Minibinder designs against the HTH-type transcriptional regulator AdhR

Target sequence, AdhR: MATYTPAETAARSGFSIDTLRYYEREGILPAVPRTPGGHRAYSDAELGLLEFLKCLRETGMPVERLRRYGQLCQVEDSVPERIALLEEHAEAVERQLAEVLAQQQRLAEKLAWYRSLG

Starting binder sequence: MPIDEMIALFMELLAERGYEGVFSEIEAMQILIKFAYRYAEENDIDFDDALTPEIGQELADDFVEEYEEEMGLR

The predicted pose of the binder on its target:
Amino acid sequence: MATYTPAETAARSGFSIDTLRYYEREGILPAVPRTPGGHRAYSDAELGLLEFLKCLRETGMPVERLRRYGQLCQVEDSVPERIALLEEHAEAVERQLAEVLAQQQRLAEKLAWYRSLG
Amino acid sequence: MPIDEMIALFMELLAERGYEGVFSEIEAMQILIKFAYRYAEENDIDFDDALTPEIGQELADDFVEEYEEEMGLR
């Protein structure tokens, strides 16, 4: 059974060690067991959730919704609520993608114009 | 105050100190949590009791002083 130190978990998830402590308090992570040395030992399950939360954060999910999604993951029979939250976010990501693609096209047109000068 | 309102306030406090747009919402959240835990431990109060506008001023001041020292600005 693989476990990860707080430092390893923070490095891979992008959340500070204090944020991991806060997430445990807020029910986003379960009560995490300790090593004989007294340090938190995160499992693959916690790391997988945190890495998904990182994905949501990196695609612009507001922190309030990020926290709510994480809390729902610890709640039985919450799949419909999780789906609704993720569907709303997916719509926001689609709008972001469309904007980036439009700007990429503008850039390509500008480069083509410059290259036609030479 | 609720954490989400406190995060919004903290971002305003950082902006007032010259850091508008420098820290993302998630970065501001992580800074706030770190400094709020430290404050609560130093003053022997609950974490939630550190989430007030008055304490937020102190947290922002402390962060900015440490950040600027670390970056060589002071």

All structures and changes in binding described here were predicted by a computational model, and none was measured.

The first step put isoleucine in place of the binder's Met29, in helix 2, and was predicted to weaken binding. Neither version had a reliable position on the target, so contacts could not explain the difference. The starting design remained the baseline.

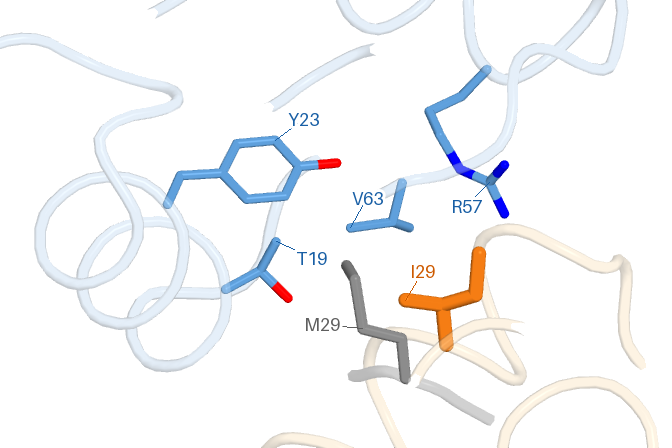
Isoleucine in place of Met29 near target Thr19, Tyr23, Arg57 and Val63, with the old side chain gray, the new one orange and target residues blue. The close-ups each come from a single predicted structure, whose polar contacts are dashed; only those that persist from model to model count as bonds in the text.

Glutamine in place of Phe47, in a binder loop, left predicted binding about the same. The model still could not place the binder with confidence, and the mutation was not kept.

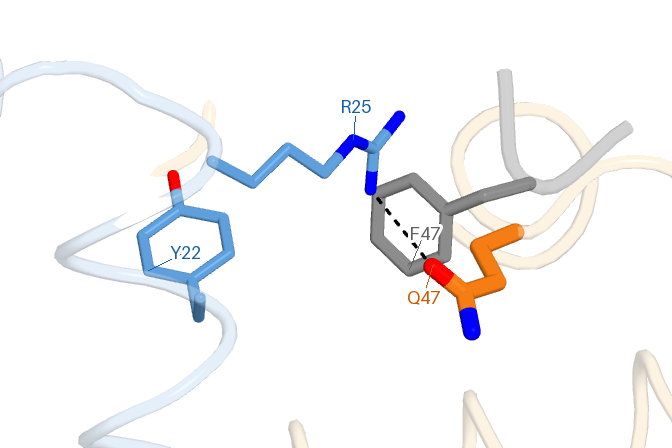
Glutamine in place of Phe47, with target Tyr22 and Arg25.

With lysine in place of Tyr37, in helix 2, the binder was predicted to bind worse. Exchanging the ring for a flexible, charged side chain left the docking unresolved, and the baseline stood.

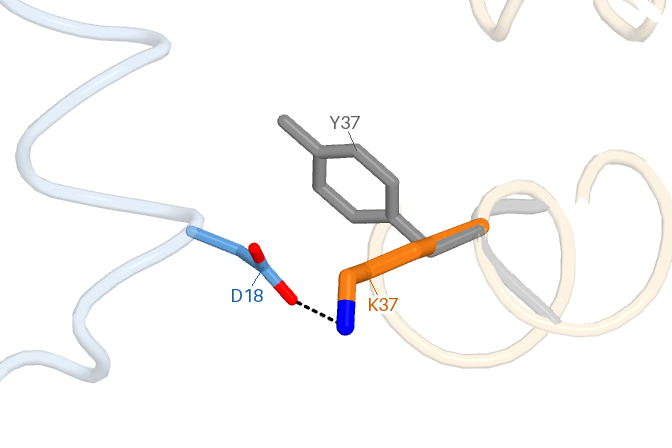
Lysine in place of Tyr37, with target Asp18 and the old binder laid onto the new pose.

Tryptophan in place of Ile3, in helix 1, had a negative predicted effect. Again there was no dependable interface from which to read a cause, and isoleucine stayed.

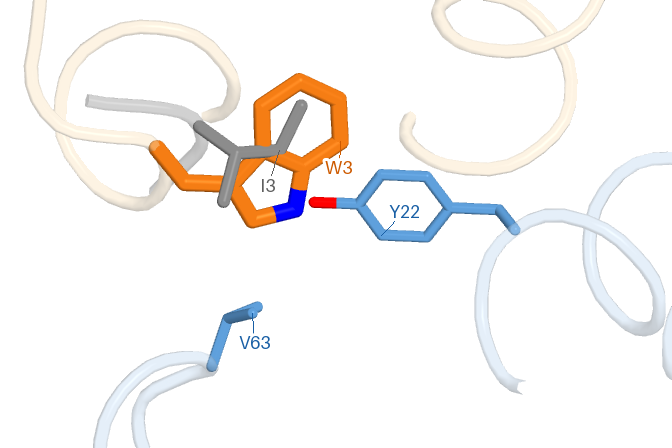
Tryptophan in place of Ile3, with target Tyr22 and Val63 and the old binder laid onto the new pose.

Phenylalanine in place of Tyr37 was predicted to strengthen binding greatly. The binder now took up a defined position, with the ring against the target's Arg21, Tyr22 and Arg25. An aromatic neighbor and the long stems of arginines can suit a nonpolar ring, and tyrosine's hydroxyl may have been costly to accommodate there. This design became the baseline.

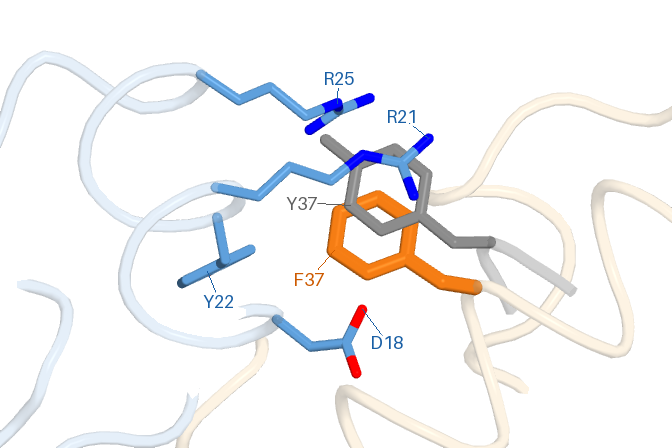
Phenylalanine in place of Tyr37, with target Asp18, Arg21, Tyr22 and Arg25.

The next step combined threonine in place of Asp4, valine in place of Gln30 and leucine in place of Phe47, and was predicted to bind far worse. In the baseline, Asp4 hydrogen-bonded to the target backbone at Val63 and Glu64, Gln30 bonded to target Thr19 and the Ser16 backbone, and Phe47 lay against target Tyr22 and Arg25. The variant had no credible pose and was dropped, with no single mutation identifiable as the cause.

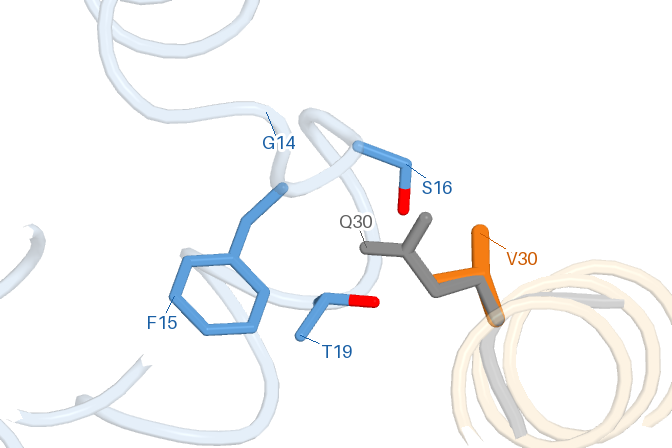
Valine in place of Gln30, laid onto the earlier pose, with target Gly14, Phe15, Ser16 and Thr19.

Arginine in place of Gln30, in helix 2, was predicted to weaken binding sharply. Glutamine had fitted against the target's Phe15, Ser16 and Thr19, whereas arginine touched only Ser16 and made none of the hydrogen bonds. Binder Met29 gained contacts, but Ile26 left target Lys54 and Ile33 left target Thr19. The site probably suited a compact amide better than a long cation, and glutamine stayed.

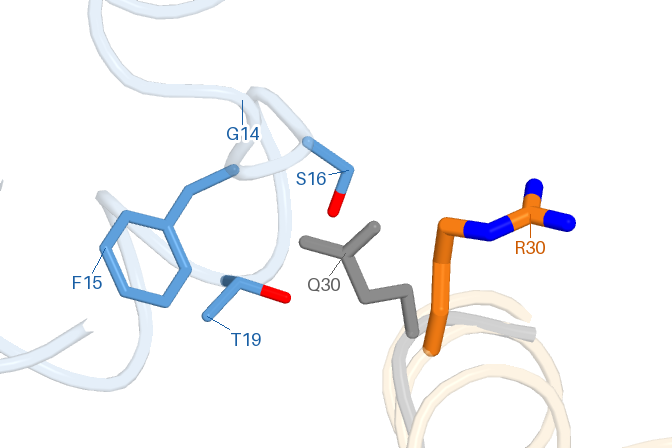
Arginine in place of Gln30, with target Gly14, Phe15, Ser16 and Thr19.

For valine in place of Phe37, the predicted effect was strongly negative. Valine made no lasting contact, apparently being too short to reach the surface the ring had covered. The losses spread to binder Gln30's hydrogen bond with target Thr19 and binder Glu41's salt bridge with target Arg21. Phenylalanine was retained.

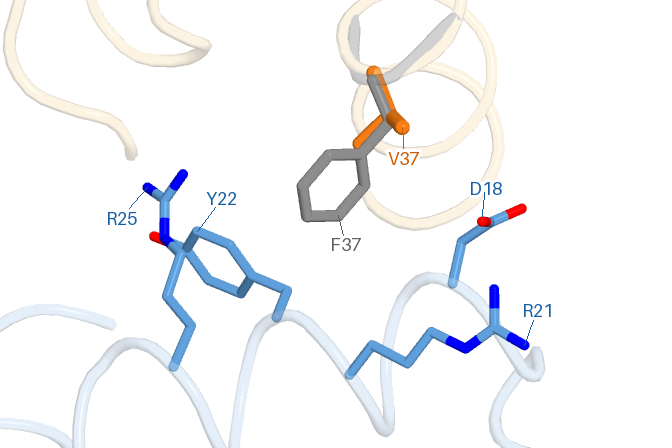
Valine in place of Phe37, with target Asp18, Arg21, Tyr22 and Arg25.

Asparagine in place of Asp4, phenylalanine in place of Ile26 and asparagine in place of Gln30 were together predicted to bind much worse. Ile26 had rested against the target's Lys54, Arg57 and Glu58, where a ring might have been too bulky, but both backbone-binding side chains changed too. With the pose now uncertain, the causes could not be separated, and the set was discarded.

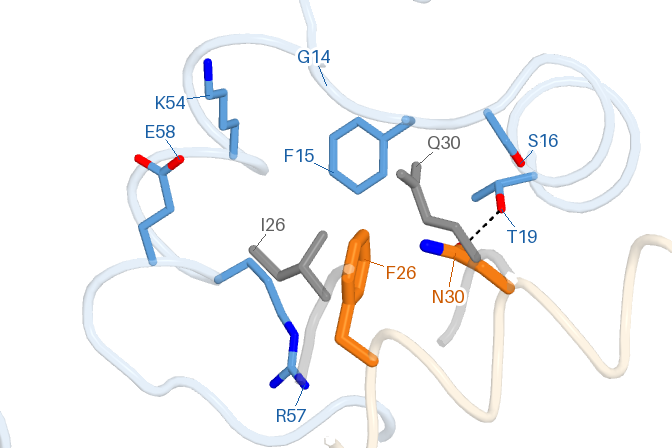
Phenylalanine in place of Ile26 and asparagine in place of Gln30, with target Gly14 to Ser16, Thr19, Lys54, Arg57 and Glu58.

Methionine in place of Ile7, in helix 1, was predicted to weaken binding. Both side chains only grazed the target's Arg57 and Val63, so local contacts explained little, although binder Gln30 lost its hydrogen bond to target Thr19. The baseline was unchanged.

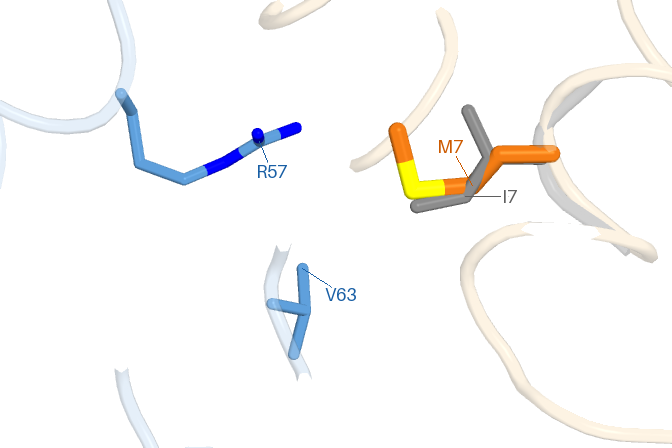
Methionine in place of Ile7, with target Arg57 and Val63.

Glycine in place of Phe47 had a large negative effect on predicted binding. The loop no longer held against the target's Tyr22 and Arg25, and binder Ile3, Ile26 and Gln30 also lost interactions. The ring, which stayed, seemed to help seat the whole binder. Its earlier replacement by glutamine had probably been neutral because that design had no settled interface to lose.

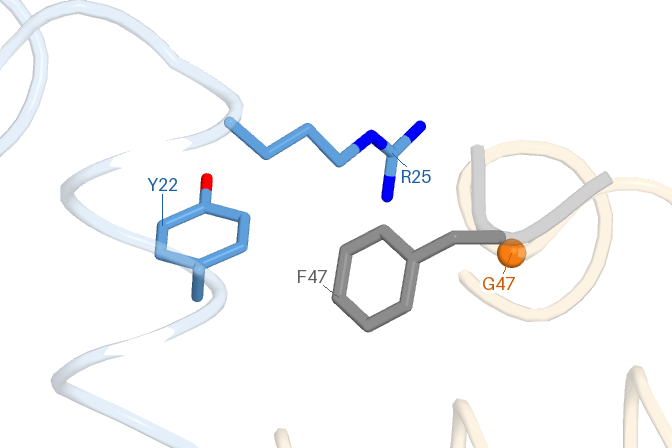
Glycine in place of Phe47, with target Tyr22 and Arg25.

A step with glutamine in place of Glu25, tyrosine in place of Lys34 and proline in place of Glu41, all in helix 2, was predicted to bind far worse. The glutamates had formed salt bridges with target Arg57 and Arg21, respectively, and the lysine had touched target Asp18. No clear pose remained. Lost charges or proline's disruption of the helix could have contributed, and none of the mutations was kept.

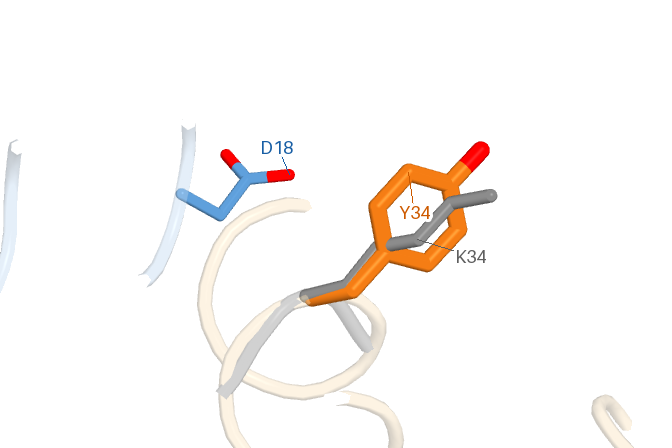
Tyrosine in place of Lys34, laid onto the earlier pose, with target Asp18.

Asparagine in place of Glu41 was predicted to weaken binding. The shorter, neutral side chain gave up the salt bridge to the target's Arg21 and found no other partner. This suggested that the charge pair was useful, and glutamate remained.

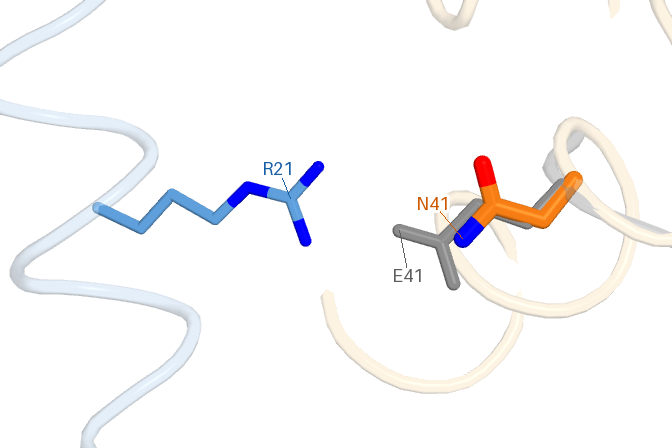
Asparagine in place of Glu41, with target Arg21.

With leucine in place of Met29, tyrosine in place of Gln30 and methionine in place of Phe47, the predicted effect was strongly negative. Met29 had touched the target's Phe15, while the other mutations removed the hydrogen-bonding amide and the loop's ring. The binder could no longer be placed reliably, leaving individual effects unknown, and the baseline held.

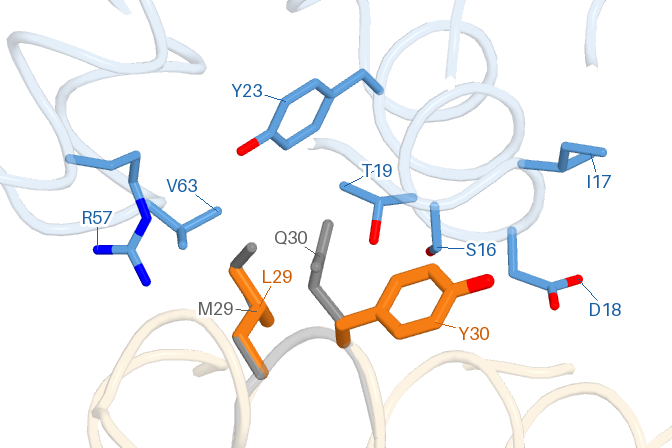
Tyrosine in place of Gln30 and leucine in place of Met29, laid onto the earlier pose, with target Ser16 to Thr19, Tyr23, Arg57 and Val63.

Glutamate in place of Met29 was predicted to strengthen binding. Where methionine had touched the target's Phe15, glutamate packed against and hydrogen-bonded to target Tyr23 and formed a salt bridge with target Arg57. Binder Ile26 took up contact with Phe15, and Gln30 gained a bond to the target's Gly14 backbone. The carboxylate apparently satisfied polar groups that a nonpolar side chain could not, and this became the baseline.

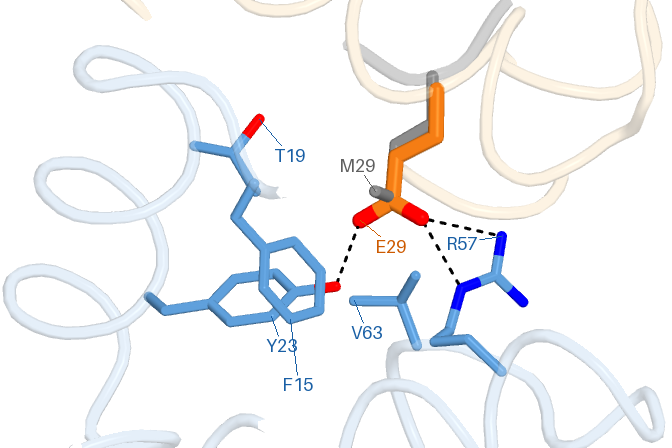
Glutamate in place of Met29, with target Phe15, Thr19, Tyr23, Arg57 and Val63.

Methionine in place of Asp4, in helix 1, was predicted to bind much worse. It still packed against the target's Pro62 and Val63, and it removed a like charge beside target Glu64. However, aspartate's side-chain hydrogen bonds to the backbone of Val63 and Glu64 were gone, with only the binder's main chain bonding to Glu64. Those bonds evidently outweighed the repulsion, and aspartate stayed.

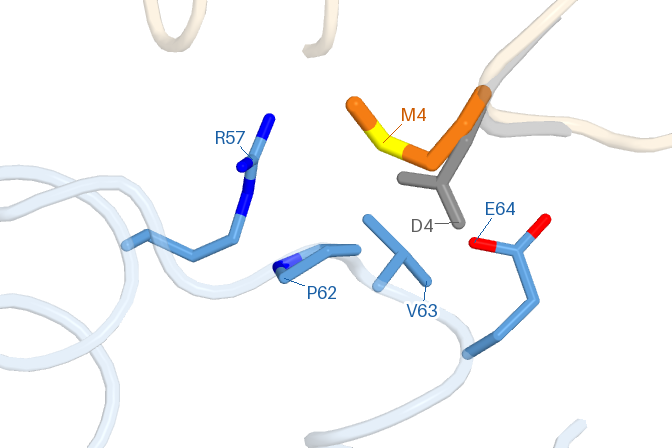
Methionine in place of Asp4, with target Arg57, Pro62, Val63 and Glu64.

Glycine in place of Pro2, isoleucine in place of Glu25 and asparagine in place of Gln30 together had a positive predicted effect. Position 2 made no steady contact either way. Ile25 traded a salt bridge with target Arg57 for packing against it, perhaps affordable because binder Glu29 also paired with that arginine. Asn30 preserved the hydrogen bonds to target Thr19 and the Gly14 and Ser16 backbone. No mutation could be credited alone, and all three entered the baseline.

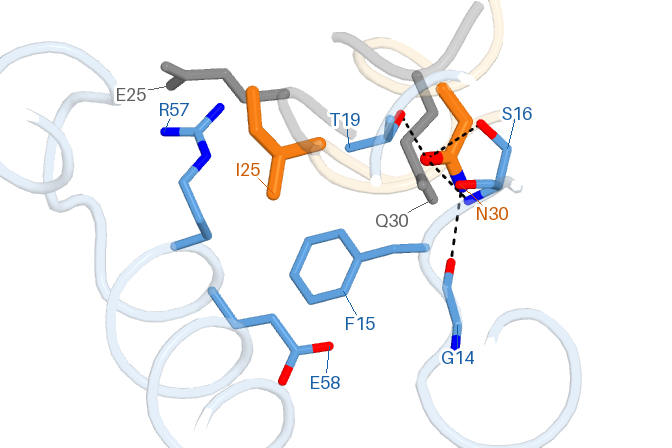
Asparagine in place of Gln30 and isoleucine in place of Glu25, with target Gly14 to Ser16, Thr19, Arg57 and Glu58.

Phenylalanine in place of Glu29, proline in place of Phe47 and tryptophan in place of Asp48 were predicted to weaken binding greatly. This step removed the acid facing target Tyr23 and Arg57, the loop's aromatic contact, and Asp48's salt bridge to target Arg25. The pose became unreliable, any of these losses might have mattered, and the set was dropped.

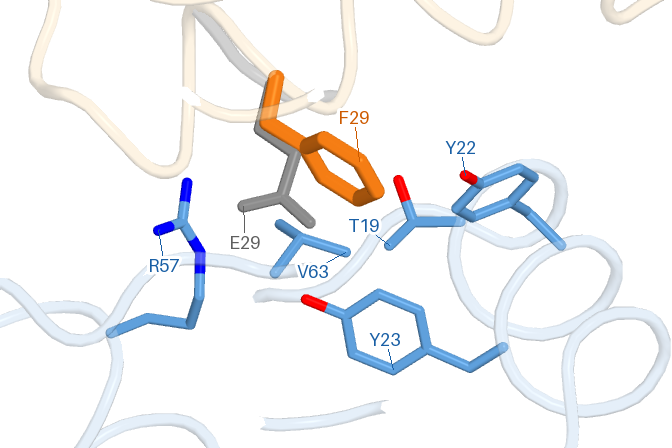
Phenylalanine in place of Glu29, laid onto the earlier pose, with target Thr19, Tyr22, Tyr23, Arg57 and Val63.

Threonine in place of Ile26, glutamine in place of Glu29 and serine in place of Phe47 were predicted to bind far worse. Each made hydrogen bonds to the target: Thr26 to Glu58, Gln29 to Tyr23 and Arg57, and Ser47 to Arg25. Yet the salt bridge at 29 and much of the packing at 26 and 47 disappeared, and binder Phe37 lost target Arg21. Taken together, the new bonds seemed a poor exchange, and the baseline stood.

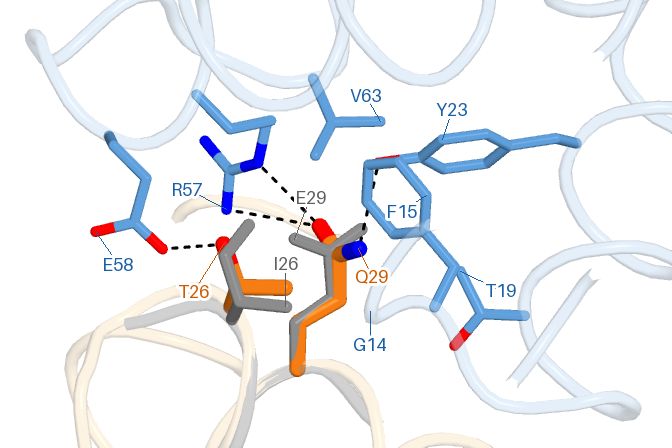
Threonine in place of Ile26 and glutamine in place of Glu29, with target Gly14, Phe15, Thr19, Tyr23, Arg57, Glu58 and Val63.

The best design overall carried Gly2, Ile25, Glu29, Asn30 and Phe37. It had a confidently modelled interface and was predicted to bind far better than the start.

Final binder sequence: MGIDEMIALFMELLAERGYEGVFSIIEAENILIKFAFRYAEENDIDFDDALTPEIGQELADDFVEEYEEEMGLR

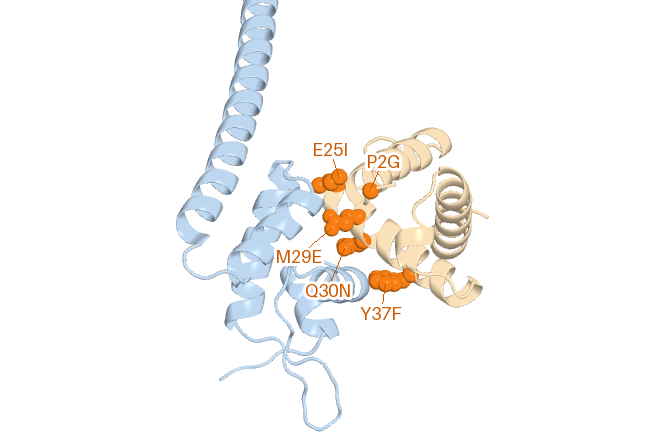
The final complex, with the target pale blue, the binder pale orange and side chains that differ from the start as orange spheres.

The predictions favored phenylalanines at binder positions 37 and 47, around the target's Tyr22 and neighboring Arg21 and Arg25. They favored aspartate at 4 for the target backbone at Val63 and Glu64, and a neutral amide at 30 for target Thr19 and the Gly14 to Ser16 loop. Glutamate suited position 29, facing target Tyr23 and Arg57, and position 41, facing target Arg21. Binder isoleucines 3, 25, 26 and 33 supplied packing, with Lys34 against target Asp18 and Asp48 paired with target Arg25, though these roles rested mainly on modelled contacts. The predictions argued against tyrosine, lysine or valine at 37, glycine at 47, arginine at 30, and giving up the acids at 4, 29 or 41.